Researcher: The target is a Cache domain-containing protein from an unclassified Massilia species, and the sequence may be one domain of it. Target sequence: MRFACALVLAGFTVVSSSHAETSQEKAAISLAERAAKHIHAVGIPVACKDFADPTKGYIDGELYVYIQDLKAKMICHPTNARLNGKDLLELKDADDKPFNKEMLEVLKRGRSGWVSYRWVHPVSKTIQPKKTYVMAIDGVMLGVGIYTK
The binder is a 94-residue minibinder. Starting sequence: MEREFTEEEKKLIRLFISYLERAIKEGKISPSSLKNRKNFAEYFVDFLRELLKAGRIDNDDFDYEYQMLLTKLIKEYKESGKGNMIEFLRSVLR

Here is the predicted structure of the unmutated complex.
């Protein structure tokens, strides 16, 4: 019974705390890159269907891929179809930050980047810090958000 | 003719006013906090959570109203010049 203790300590200590935060940001960027390749390969209408299908590997916990046009109109939201076709350019966070305008500004300076704001967490339904990785692809903007606390 | 609030939106606004009045009566919100625009989003989210718990809206309704109605309300409140959330919300209902 003495040999079981050593293996347990080594395994759990290494995995648990600092790697998870780095993994979350890497997971969002990885998903965005995979989604961008998919949009290019199959076109936006087919990609939208696949992003909404939980069996296709584009929904993972709080991670999902949405597509807006470059005027911030929602093209497809994978979990809330009521948003499709809505103009979100003037959408503001809890601190009056126009975060979709900031996403478009990020994309003027480069092909991708992060925008930080405060938003309702989908599980707790409380306002929390959020950041969204946005990427321009084939004349549209895709986004993948994470909650940072 | 204008981007007026729809009848569905006004129904939610009436419920939100009732929520705020009850929260004040129960001592959960101070009357002076109704003058701080930053509290508007937090109170609206608290209101939507109450509706969700009561089964009166689902998660898609919650996310839609949080994104669409709240944004519109904050914009109109800021432009209204009203100093109090309930005073503003009542003015929208006419």
């Amino acid at each position: 019974m003495r040999f079981a203790c050593a293996l347990v300590l080594a395994g759990f200590t290494v995995v648990s705390s600092s790697h998870a935060e780095t993994s979350q940001e890497k997971a969002a960027i990885s998903l965005a890159e995979r989604a961008a390749k998919h949009i290019h390969a199959v076109g936006i209408p087919v990609a939208c269907k696949d992003f909404a299908d939980p069996t296709k590997g584009y929904i993972d916990g709080e991670l999902y891929v949405y597509i807006q046009d470059l005027k911030a109109k929602m093209i497809c939201h994978p979990t809330n179809a009521r948003l499709n076709g809505k103009d979100l350019l003037e959408l503001k966070d809890a601190d009056d930050k126009p975060f979709n305008k900031e996403m478009l500004e990020v994309l003027k300076r480069g092909r991708s980047g992060w925008v930080s704001y405060r938003w309702v967490h989908p599980v707790s339904k409380t306002i929390q810090p959020k950041k969204t990785y946005v990427m321009a692809i084939d004349g549209v903007m895709l986004g993948v958000g994470i909650y940072t606390k | 003719m204008e981007r007026e609030f729809t009848e569905e939106e006004k129904k939610l606004i009436r419920l939100f006013i009732s929520y705020l009045e009850r929260a004040i009566k129960e001592g959960k919100i101070s009357p002076s906090s109704l003058k701080n625009r930053k509290n508007f989003a937090e109170y609206f989210v608290d209101f939507l959570r109450e509706l969700l718990k009561a089964g009166r809206i689902d998660n898609d309704d919650f996310d839609y109203e949080y994104q669409m109605l709240l944004t519109k309300l904050i914009k109109e409140y800021k432009e209204s010049g009203k100093g109090n959330m309930i005073e503003f919300l009542r003015s929208v209902l006419r």
Where do the two meet?

Modeller: Two neighbouring binder helices, 3 and 4, carry the interface. On the target they face the strand residues Arg118 to Val120, Lys125 and Ile127, the helix residues Arg82 and Leu83, and two loops: one around Asn80, the other an acidic stretch from Leu88 to Asp96. In the starting design, binder Val45, Phe62 and Tyr66 cover the strands, while Glu42, Asp61, Asp63 and Lys78 form salt bridges. Structures and outcomes here are all computed by a structural model; they are likely, but nobody has verified them by measurement.

Researcher: Take Glu42→Leu/Arg49→Lys/Tyr66→Arg first. What happens?

Modeller: Predicted affinity falls sharply, so the starting design remains the reference. Glu42 pairs with the target's Arg118, Arg49 hydrogen-bonds through its side chain to the backbone of target Lys125, and Tyr66 lies against target Trp119 and Val120. The model can't place the new side chains reliably. One likely factor is that leucine has no charge to offer Arg118, but the three mutations are not separated.

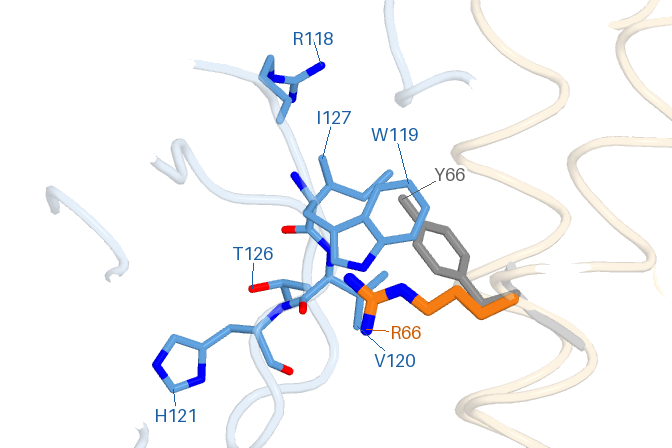
Tyr66→Arg laid onto the earlier design's pose, with the old side chain gray, the new one orange and target residues, including Arg118, Trp119 and Val120, blue. Here and below, any dashes link polar atoms that lie close in one sampled model; some don't hold up in repeat predictions, and the text doesn't count them.

Researcher: And Ala41→Ile/Tyr64→Gln, again on the starting design?

Modeller: This pair is predicted to weaken binding, and it is not kept. Ala41, on helix 3, rests against target Ala94; Tyr64, on helix 4, lies along target Arg82 and Lys86. No trustworthy pose shows what replaces those contacts. Isoleucine may simply be too large beside Ala94, though Gln64 could equally be to blame.

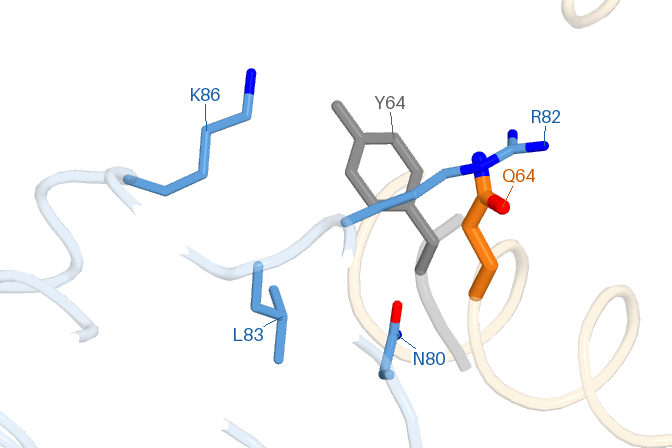
Tyr64→Gln near target Asn80, Arg82, Leu83 and Lys86.

Researcher: What about Phe62→Ile/Tyr64→Phe/Tyr66→Asn, three aromatic positions on helix 4?

Modeller: Computed binding goes down by a large margin, and the starting design stands. Before the change, Phe62 covers target Val120 and Lys125, Tyr64 touches Arg82 and Lys86, and Tyr66 covers Trp119 and Val120. The new arrangement is unresolved. Asparagine is small and polar, probably a poor substitute for tyrosine against Trp119 and Val120.

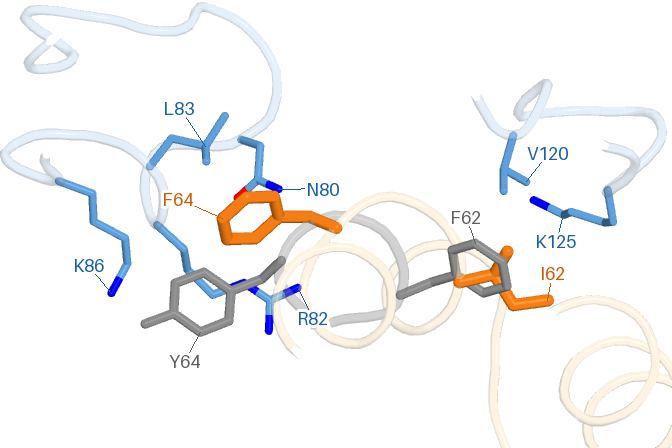
Tyr64→Phe and Phe62→Ile, with target Arg82, Lys86, Val120 and Lys125 among the residues drawn.

Researcher: Does a larger aromatic help? Consider Glu42→Val/Asp60→Leu/Tyr66→Trp.

Modeller: No: the design is predicted to bind far more weakly and is dropped. Glu42 again gives up its salt bridge with target Arg118. Asp60 sits against target Asn80 and also hydrogen-bonds to it, but through its own backbone, so that bond doesn't depend directly on the side chain. The variant's contacts can't be read with confidence. Tryptophan is bulkier than tyrosine and may not fit the same space, but the trio leaves that open.

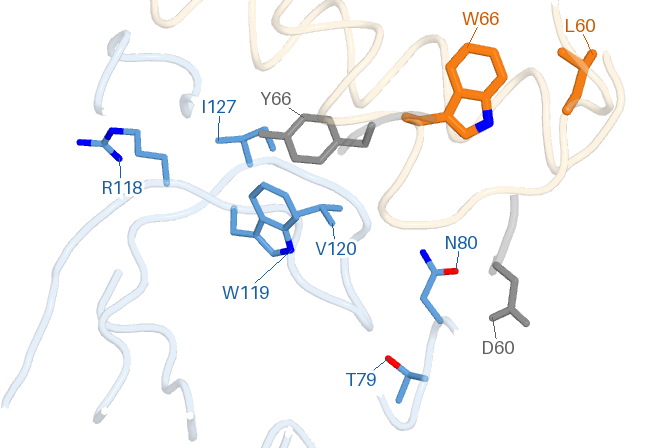
Tyr66→Trp and Asp60→Leu, with target Asn80, Trp119 and Val120 among the residues drawn.

Researcher: Next, Asn59→Tyr/Asp60→Gln/Gln67→Leu, all on helix 4.

Modeller: Predicted affinity decreases, less severely than in the previous design, and the mutations are discarded. Asn59 hydrogen-bonds to target Lys125, Asp60 holds its place at Asn80, and Gln67 rests on target Leu83 and Trp119. What the replacements do is unclear from the model. Swapping Asn59 for a large aromatic probably costs the Lys125 hydrogen bond.

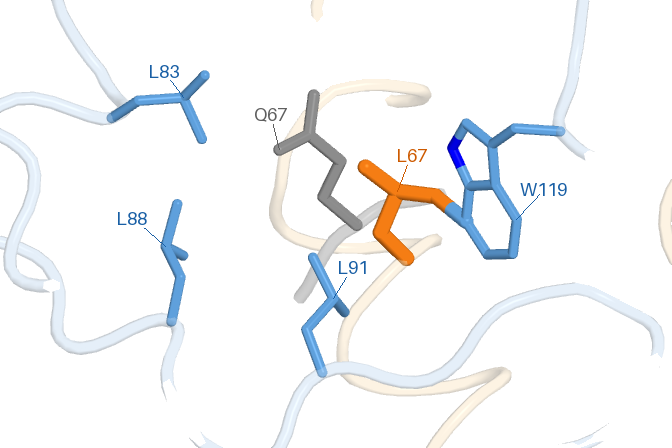
Gln67→Leu among target Leu83, Leu88, Leu91 and Trp119.

Researcher: Now Lys38→Arg/Asp60→Glu/Thr71→Ser, which are all conservative changes.

Modeller: Predicted affinity rises, and this becomes the best design so far. Lys38 has no lasting target contact, whereas Arg38 forms a salt bridge with target Asp95, despite lying near the like-charged Arg118. Glu60 shifts from Asn80 to rest against target Arg82. Ser71 trades Thr71's contact with target Leu91 for a side-chain hydrogen bond to the backbone of Lys92. The new opposite-charge pair at Asp95 plausibly helps, but no single mutation can claim the gain.

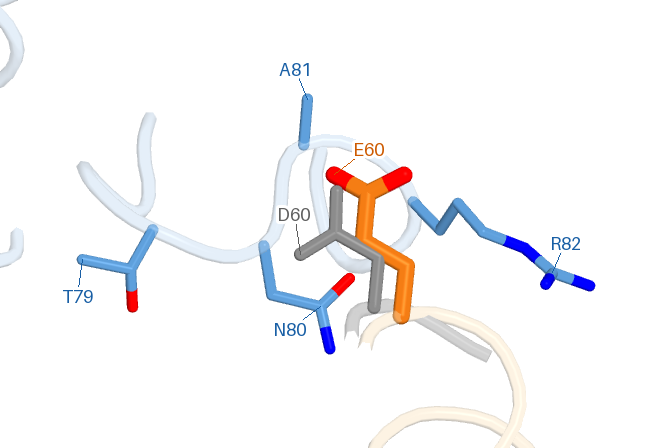
Asp60→Glu beside target Thr79, Asn80, Ala81 and Arg82.

Researcher: On that design, what do Asp46→Leu/Tyr64→Ala/Leu70→Gln do?

Modeller: Together they are predicted to weaken binding greatly, so none is carried forward. Only Tyr64 has a steady target contact beforehand, against Arg82 and Lys86; Asp46 and Leu70 have none. With the variant's pose uncertain, the contacts don't explain the size of the drop.

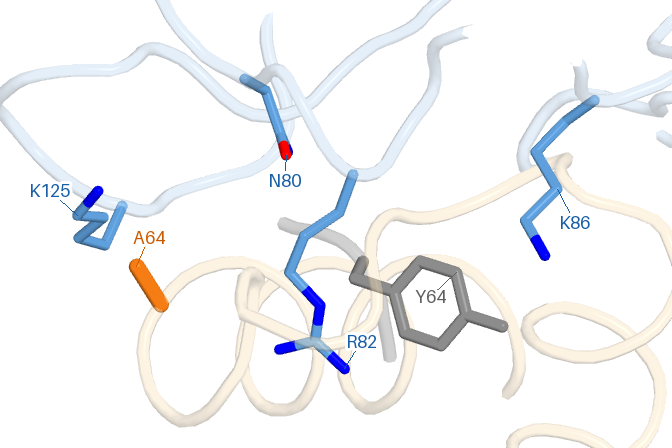
Tyr64→Ala laid onto the earlier design's pose, near target Asn80, Arg82, Lys86 and Lys125.

Researcher: Leu70→Gln returns with different partners: Arg37→Pro/Asp63→Glu/Leu70→Gln.

Modeller: Computed binding goes up, and all three mutations join the best design so far. The direct contacts hardly account for it. Arg37 only grazes target Asp96, and Pro37 has no steady contact. Asp63 brushes Asn80 and Lys125, while Glu63 keeps just a light touch on Asn80. Position 70 has no lasting contact before or after. Elsewhere, binder Met68 settles against target Lys86. The reason for the gain remains open.

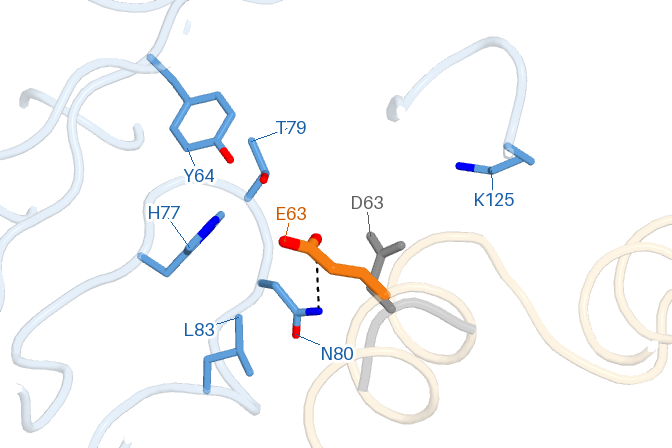
Asp63→Glu, with target Asn80, Leu83 and Lys125 among the residues drawn.

Researcher: Try Arg49→Asp/Tyr64→Ala/Ile86→Val on this version.

Modeller: A steep fall in predicted affinity follows, leaving the best design unchanged. Arg49 still hydrogen-bonds through its side chain to the backbone of target Lys125, and Tyr64 now covers Arg82, Leu83 and Lys86. Ile86, on helix 5, has no steady target contact. No dependable pose emerges for the variant, and the contacts can't say which mutation does the damage.

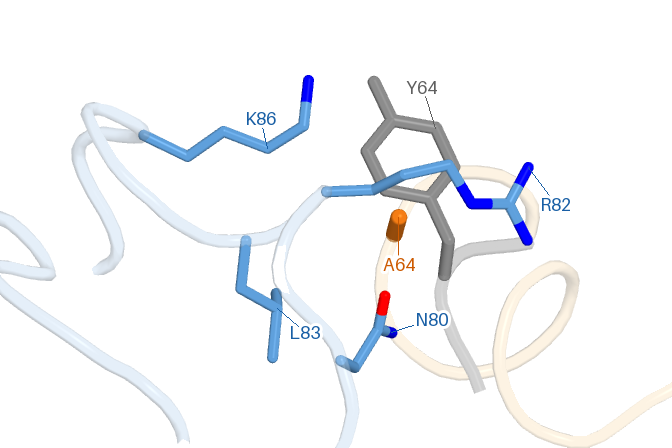
Tyr64→Ala near target Asn80, Arg82, Leu83 and Lys86.

Researcher: How about Phe40→Arg/Glu65→Phe/Gln67→Ile?

Modeller: Computed binding is essentially unchanged, so these mutations are not adopted. Position 40 lacks a steady contact either way. Phe65 loses Glu65's salt bridge with target Arg82, but binder Glu8 forms one with the same arginine. Ile67 still lies on Leu83, Leu91 and Trp119, as Gln67 does. The replacement salt bridge may offset the lost one, alongside small losses at Tyr64, Tyr66 and Met68.

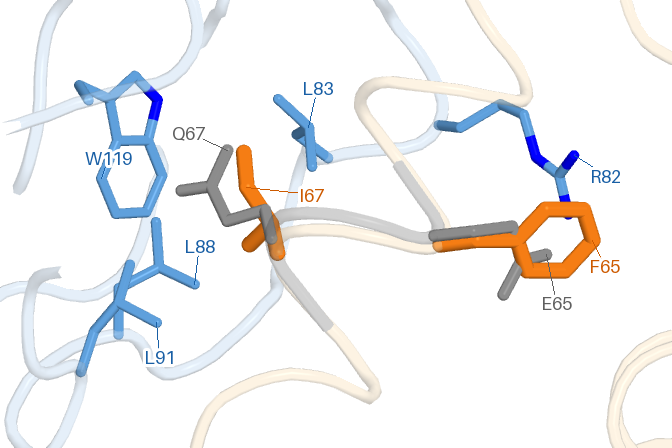
Gln67→Ile and Glu65→Phe near target Arg82, Leu83, Leu91 and Trp119.

Researcher: And Asp61→Gln/Glu63→Leu/Tyr64→Asp, three neighbours on helix 4?

Modeller: Binding is predicted to weaken severely, and the mutations are left out. Asp61 makes a salt bridge with target Arg82, Glu63 only skims Asn80, and Tyr64 covers Arg82, Leu83 and Lys86. Their replacements have no reliable placement. Glutamine carries no charge to pair with Arg82, a probable contributor among the three.

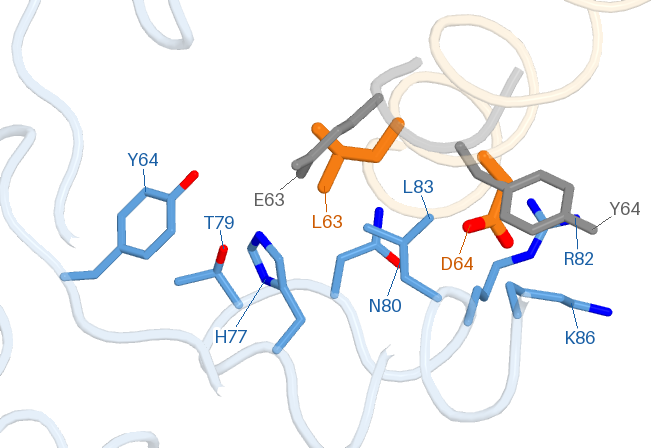
Tyr64→Asp and Glu63→Leu laid onto the earlier design's pose, with target Asn80, Arg82, Leu83 and Lys86 among the residues drawn.

Researcher: Can the interface take more bulk? Ala41→Phe/Val45→Tyr/Tyr64→Leu tests two larger side chains on helix 3.

Modeller: Apparently not in this combination: predicted affinity drops heavily, and the earlier design is retained. Ala41 sits against target Ala94 and Val45 against Ile127, while Tyr64 covers Arg82, Leu83 and Lys86. The model settles on no clear new contacts. Crowding by the larger residues at 41 and 45 is a reasonable inference, but Leu64 may share the blame.

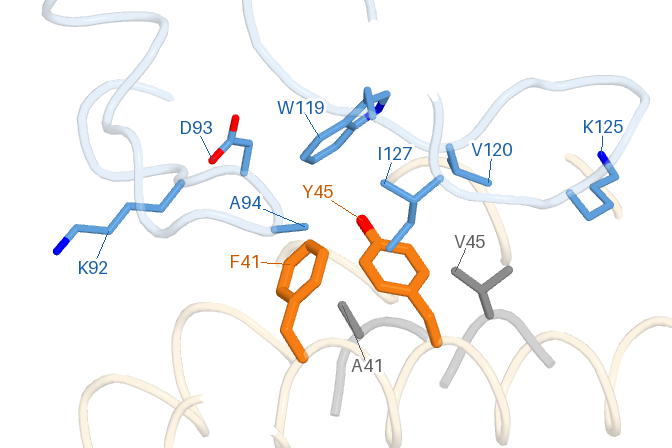
Val45→Tyr and Ala41→Phe, with target Ala94, Val120, Lys125 and Ile127 among the residues drawn.

Researcher: Two earlier mutations come back in Phe40→Arg/Arg49→Asp/Lys75→Met.

Modeller: This time the design is predicted to strengthen binding, and it takes over as the best so far. Asp49 gives up Arg49's hydrogen bond to the backbone of target Lys125 but stays against that residue. Arg40 has no steady contact, and Met75 only skims Glu90 and Lys92. Val45 also reaches Val120, and Tyr66's side chain hydrogen-bonds to the backbone of Val120, while Leu52 leaves Lys125. Putting a negative charge beside Lys125 in place of a positive one may help, though the three mutations arrive together.

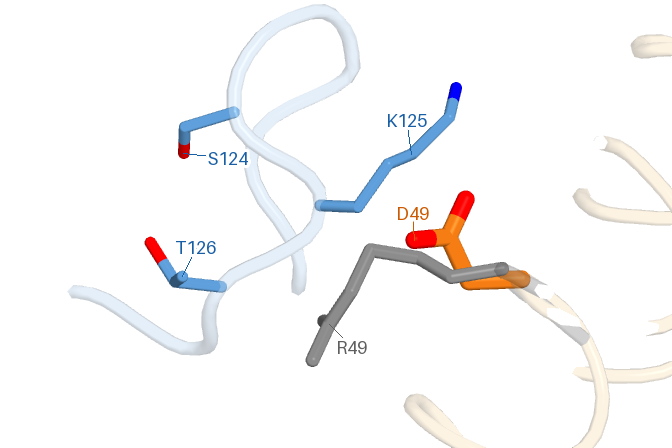
Arg49→Asp beside target Ser124, Lys125 and Thr126.

Researcher: With that in place, what about Glu42→Arg/Tyr64→Pro?

Modeller: Predicted affinity plunges, and the pair is rejected. Glu42 now only grazes target Ile127, whereas Tyr64 rests on Arg82 and Lys86. The variant's pose is not dependable. Proline tends to break helices, and position 64 lies within helix 4, so a disturbed helix is a likely cause, with Arg42 a possible second one.

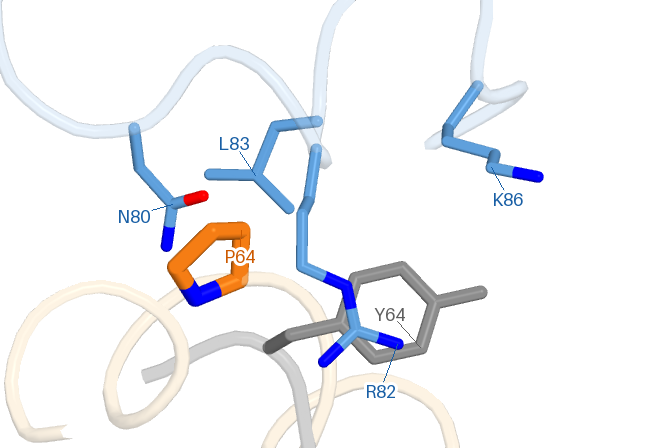
Tyr64→Pro laid onto the earlier design's pose, near target Asn80, Arg82, Leu83 and Lys86.

Researcher: Glu60→Leu/Gln67→Arg/Ser71→Ala?

Modeller: Computed binding falls a long way, so Glu60, Gln67 and Ser71 stay. Glu60 sits against target Asn80 and hydrogen-bonds to it through its own backbone. Gln67 covers Leu83, Leu91 and Trp119; Ser71 touches Leu91 and hydrogen-bonds to Lys92's backbone. How the new residues sit is unknown. A greasy leucine is probably a poor match for polar Asn80, but its partners may matter as much.

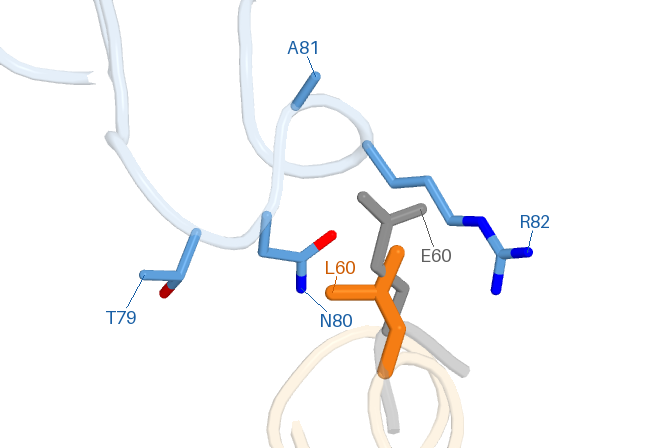
Glu60→Leu near target Thr79, Asn80, Ala81 and Arg82.

Researcher: Glu42→Thr/Val45→Phe/Tyr66→Trp revisits three positions.

Modeller: The result is a large predicted loss of affinity, and nothing changes in the best design. Glu42 contributes only a light touch on Ile127, but Val45 fits against Val120 and Ile127, and Tyr66 against Trp119 and Val120, with a hydrogen bond to the backbone of Val120. The altered contacts can't be resolved. Both Phe45 and Trp66 are larger than what they replace, so crowding is again plausible.

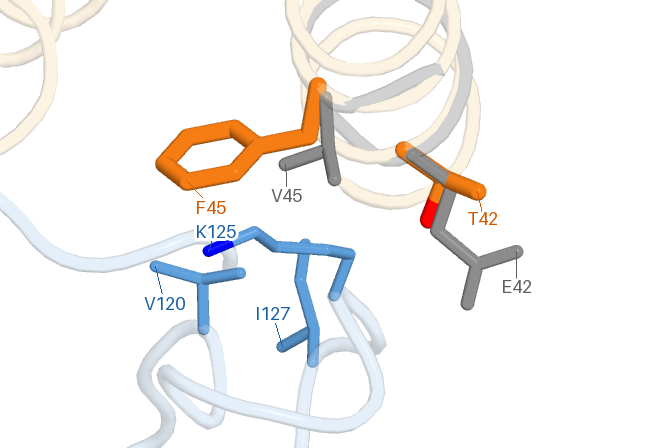
Val45→Phe and Glu42→Thr laid onto the earlier design's pose, near target Val120, Lys125 and Ile127.

Researcher: And Glu60→Lys/Phe62→Tyr/Ser71→Ala?

Modeller: This design, too, is predicted to bind much more weakly, and it is set aside. Glu60 is at Asn80, Phe62 covers Val120 and Lys125, and Ser71 keeps its contacts with Leu91 and Lys92. The model gives no firm view of the replacements. Alanine lacks the hydroxyl that lets Ser71 hydrogen-bond to the Lys92 backbone, which may explain part of the loss.

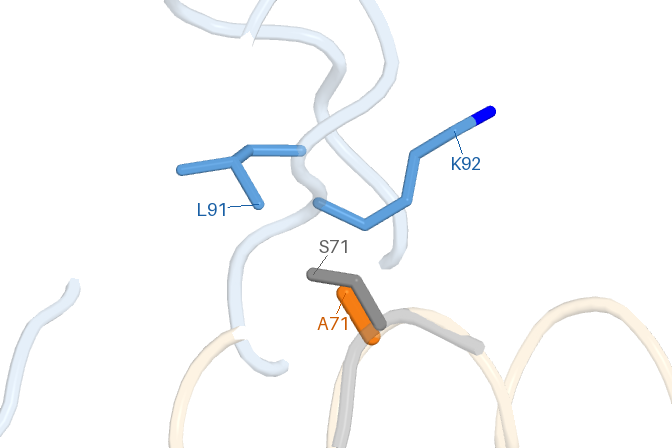
Ser71→Ala laid onto the earlier design's pose, beside target Leu91 and Lys92.

Researcher: What does Tyr64→Ala/Glu65→Phe do on the best design so far?

Modeller: Predicted affinity increases, and both mutations are carried forward. Ala64 keeps contact with target Arg82 but loses Lys86; Phe65 gives up Glu65's salt bridge with Arg82 and gains no steady contact. Elsewhere, Pro37 now rests against Asp95 and Asp96, and Arg38 forms a backbone-to-backbone hydrogen bond with Ala94. Tyr66 loses its hydrogen bond to Val120. Closer engagement of the acidic loop may outweigh the losses, but the pair doesn't show which mutation matters.

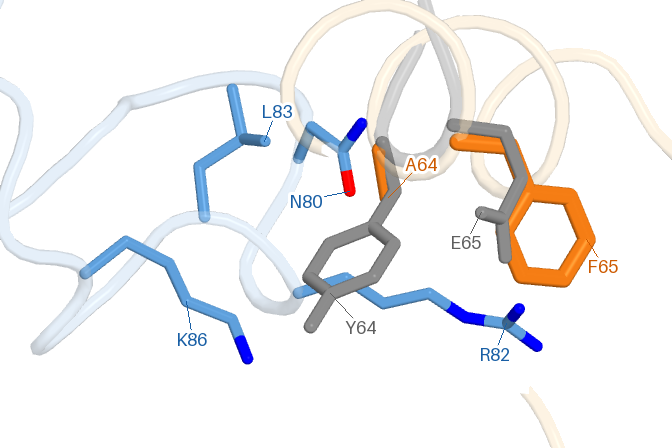
Tyr64→Ala and Glu65→Phe near target Asn80, Arg82, Leu83 and Lys86.

Researcher: So which design is best overall, and how does it compare with the start?

Modeller: The Tyr64→Ala/Glu65→Phe design is the overall best, with a large predicted gain in affinity over the start and a confidently modelled interface. Final sequence: MEREFTEEEKKLIRLFISYLERAIKEGKISPSSLKNPRNRAEYFVDFLDELLKAGRIDNEDFEAFYQMLQSKLIMEYKESGKGNMIEFLRSVLR

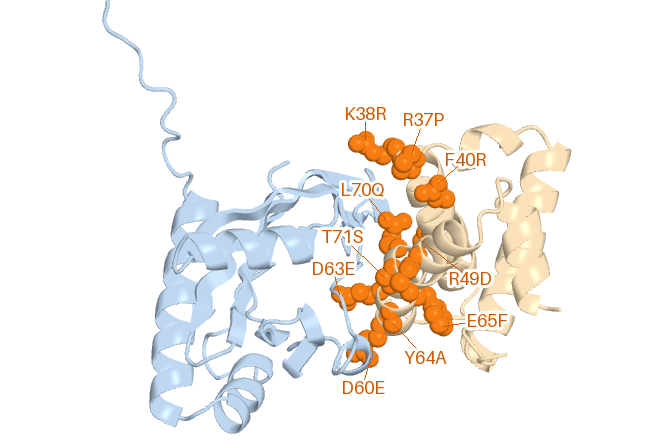
The whole final complex, with the target pale blue, the binder pale orange and the side chains that differ from the start shown as orange spheres.

Researcher: What does this target want from a binder?

Modeller: On the strands, the predictions favor a snug, mostly nonpolar surface: Val45 and Phe62 against Val120 and Lys125, and Tyr66 against Trp119 and Val120. Every replacement tried at these positions sits in a design predicted to be much weaker, including larger aromatics at 45 and 66. Ala41, beside Ala94, likewise seems to call for a small residue.

Around the charged residues, they favor opposite charges: Asp61 for Arg82, and Arg38, Arg40 and Lys78 for the acidic loop at Asp95 and Asp96. Asp49 suits Lys125 in the final design, though it also appears in a failed combination. At 60, acidic residues do well, while leucine, glutamine and lysine appear only in weaker designs. Asn59 keeps a useful hydrogen bond to Lys125.

Polar side chains suit the Leu91 to Asp93 stretch: Ser71 contacts Leu91, and in the final model Gln70 hydrogen-bonds to the backbone of Lys92 and Asp93. Position 67 tolerates isoleucine in one neutral combination, but arginine and leucine come with losses.

Some lessons stay uncertain. Tyr64→Ala fails in two combinations and succeeds in a third, so its effect seems to depend on its surroundings. Replacing Glu42 always accompanies a large loss, yet never alone, and Glu42 has no notable contact in the final model. What the predictions advise against is added bulk at 41 and 45, proline within helix 4, and giving up the charge at 61.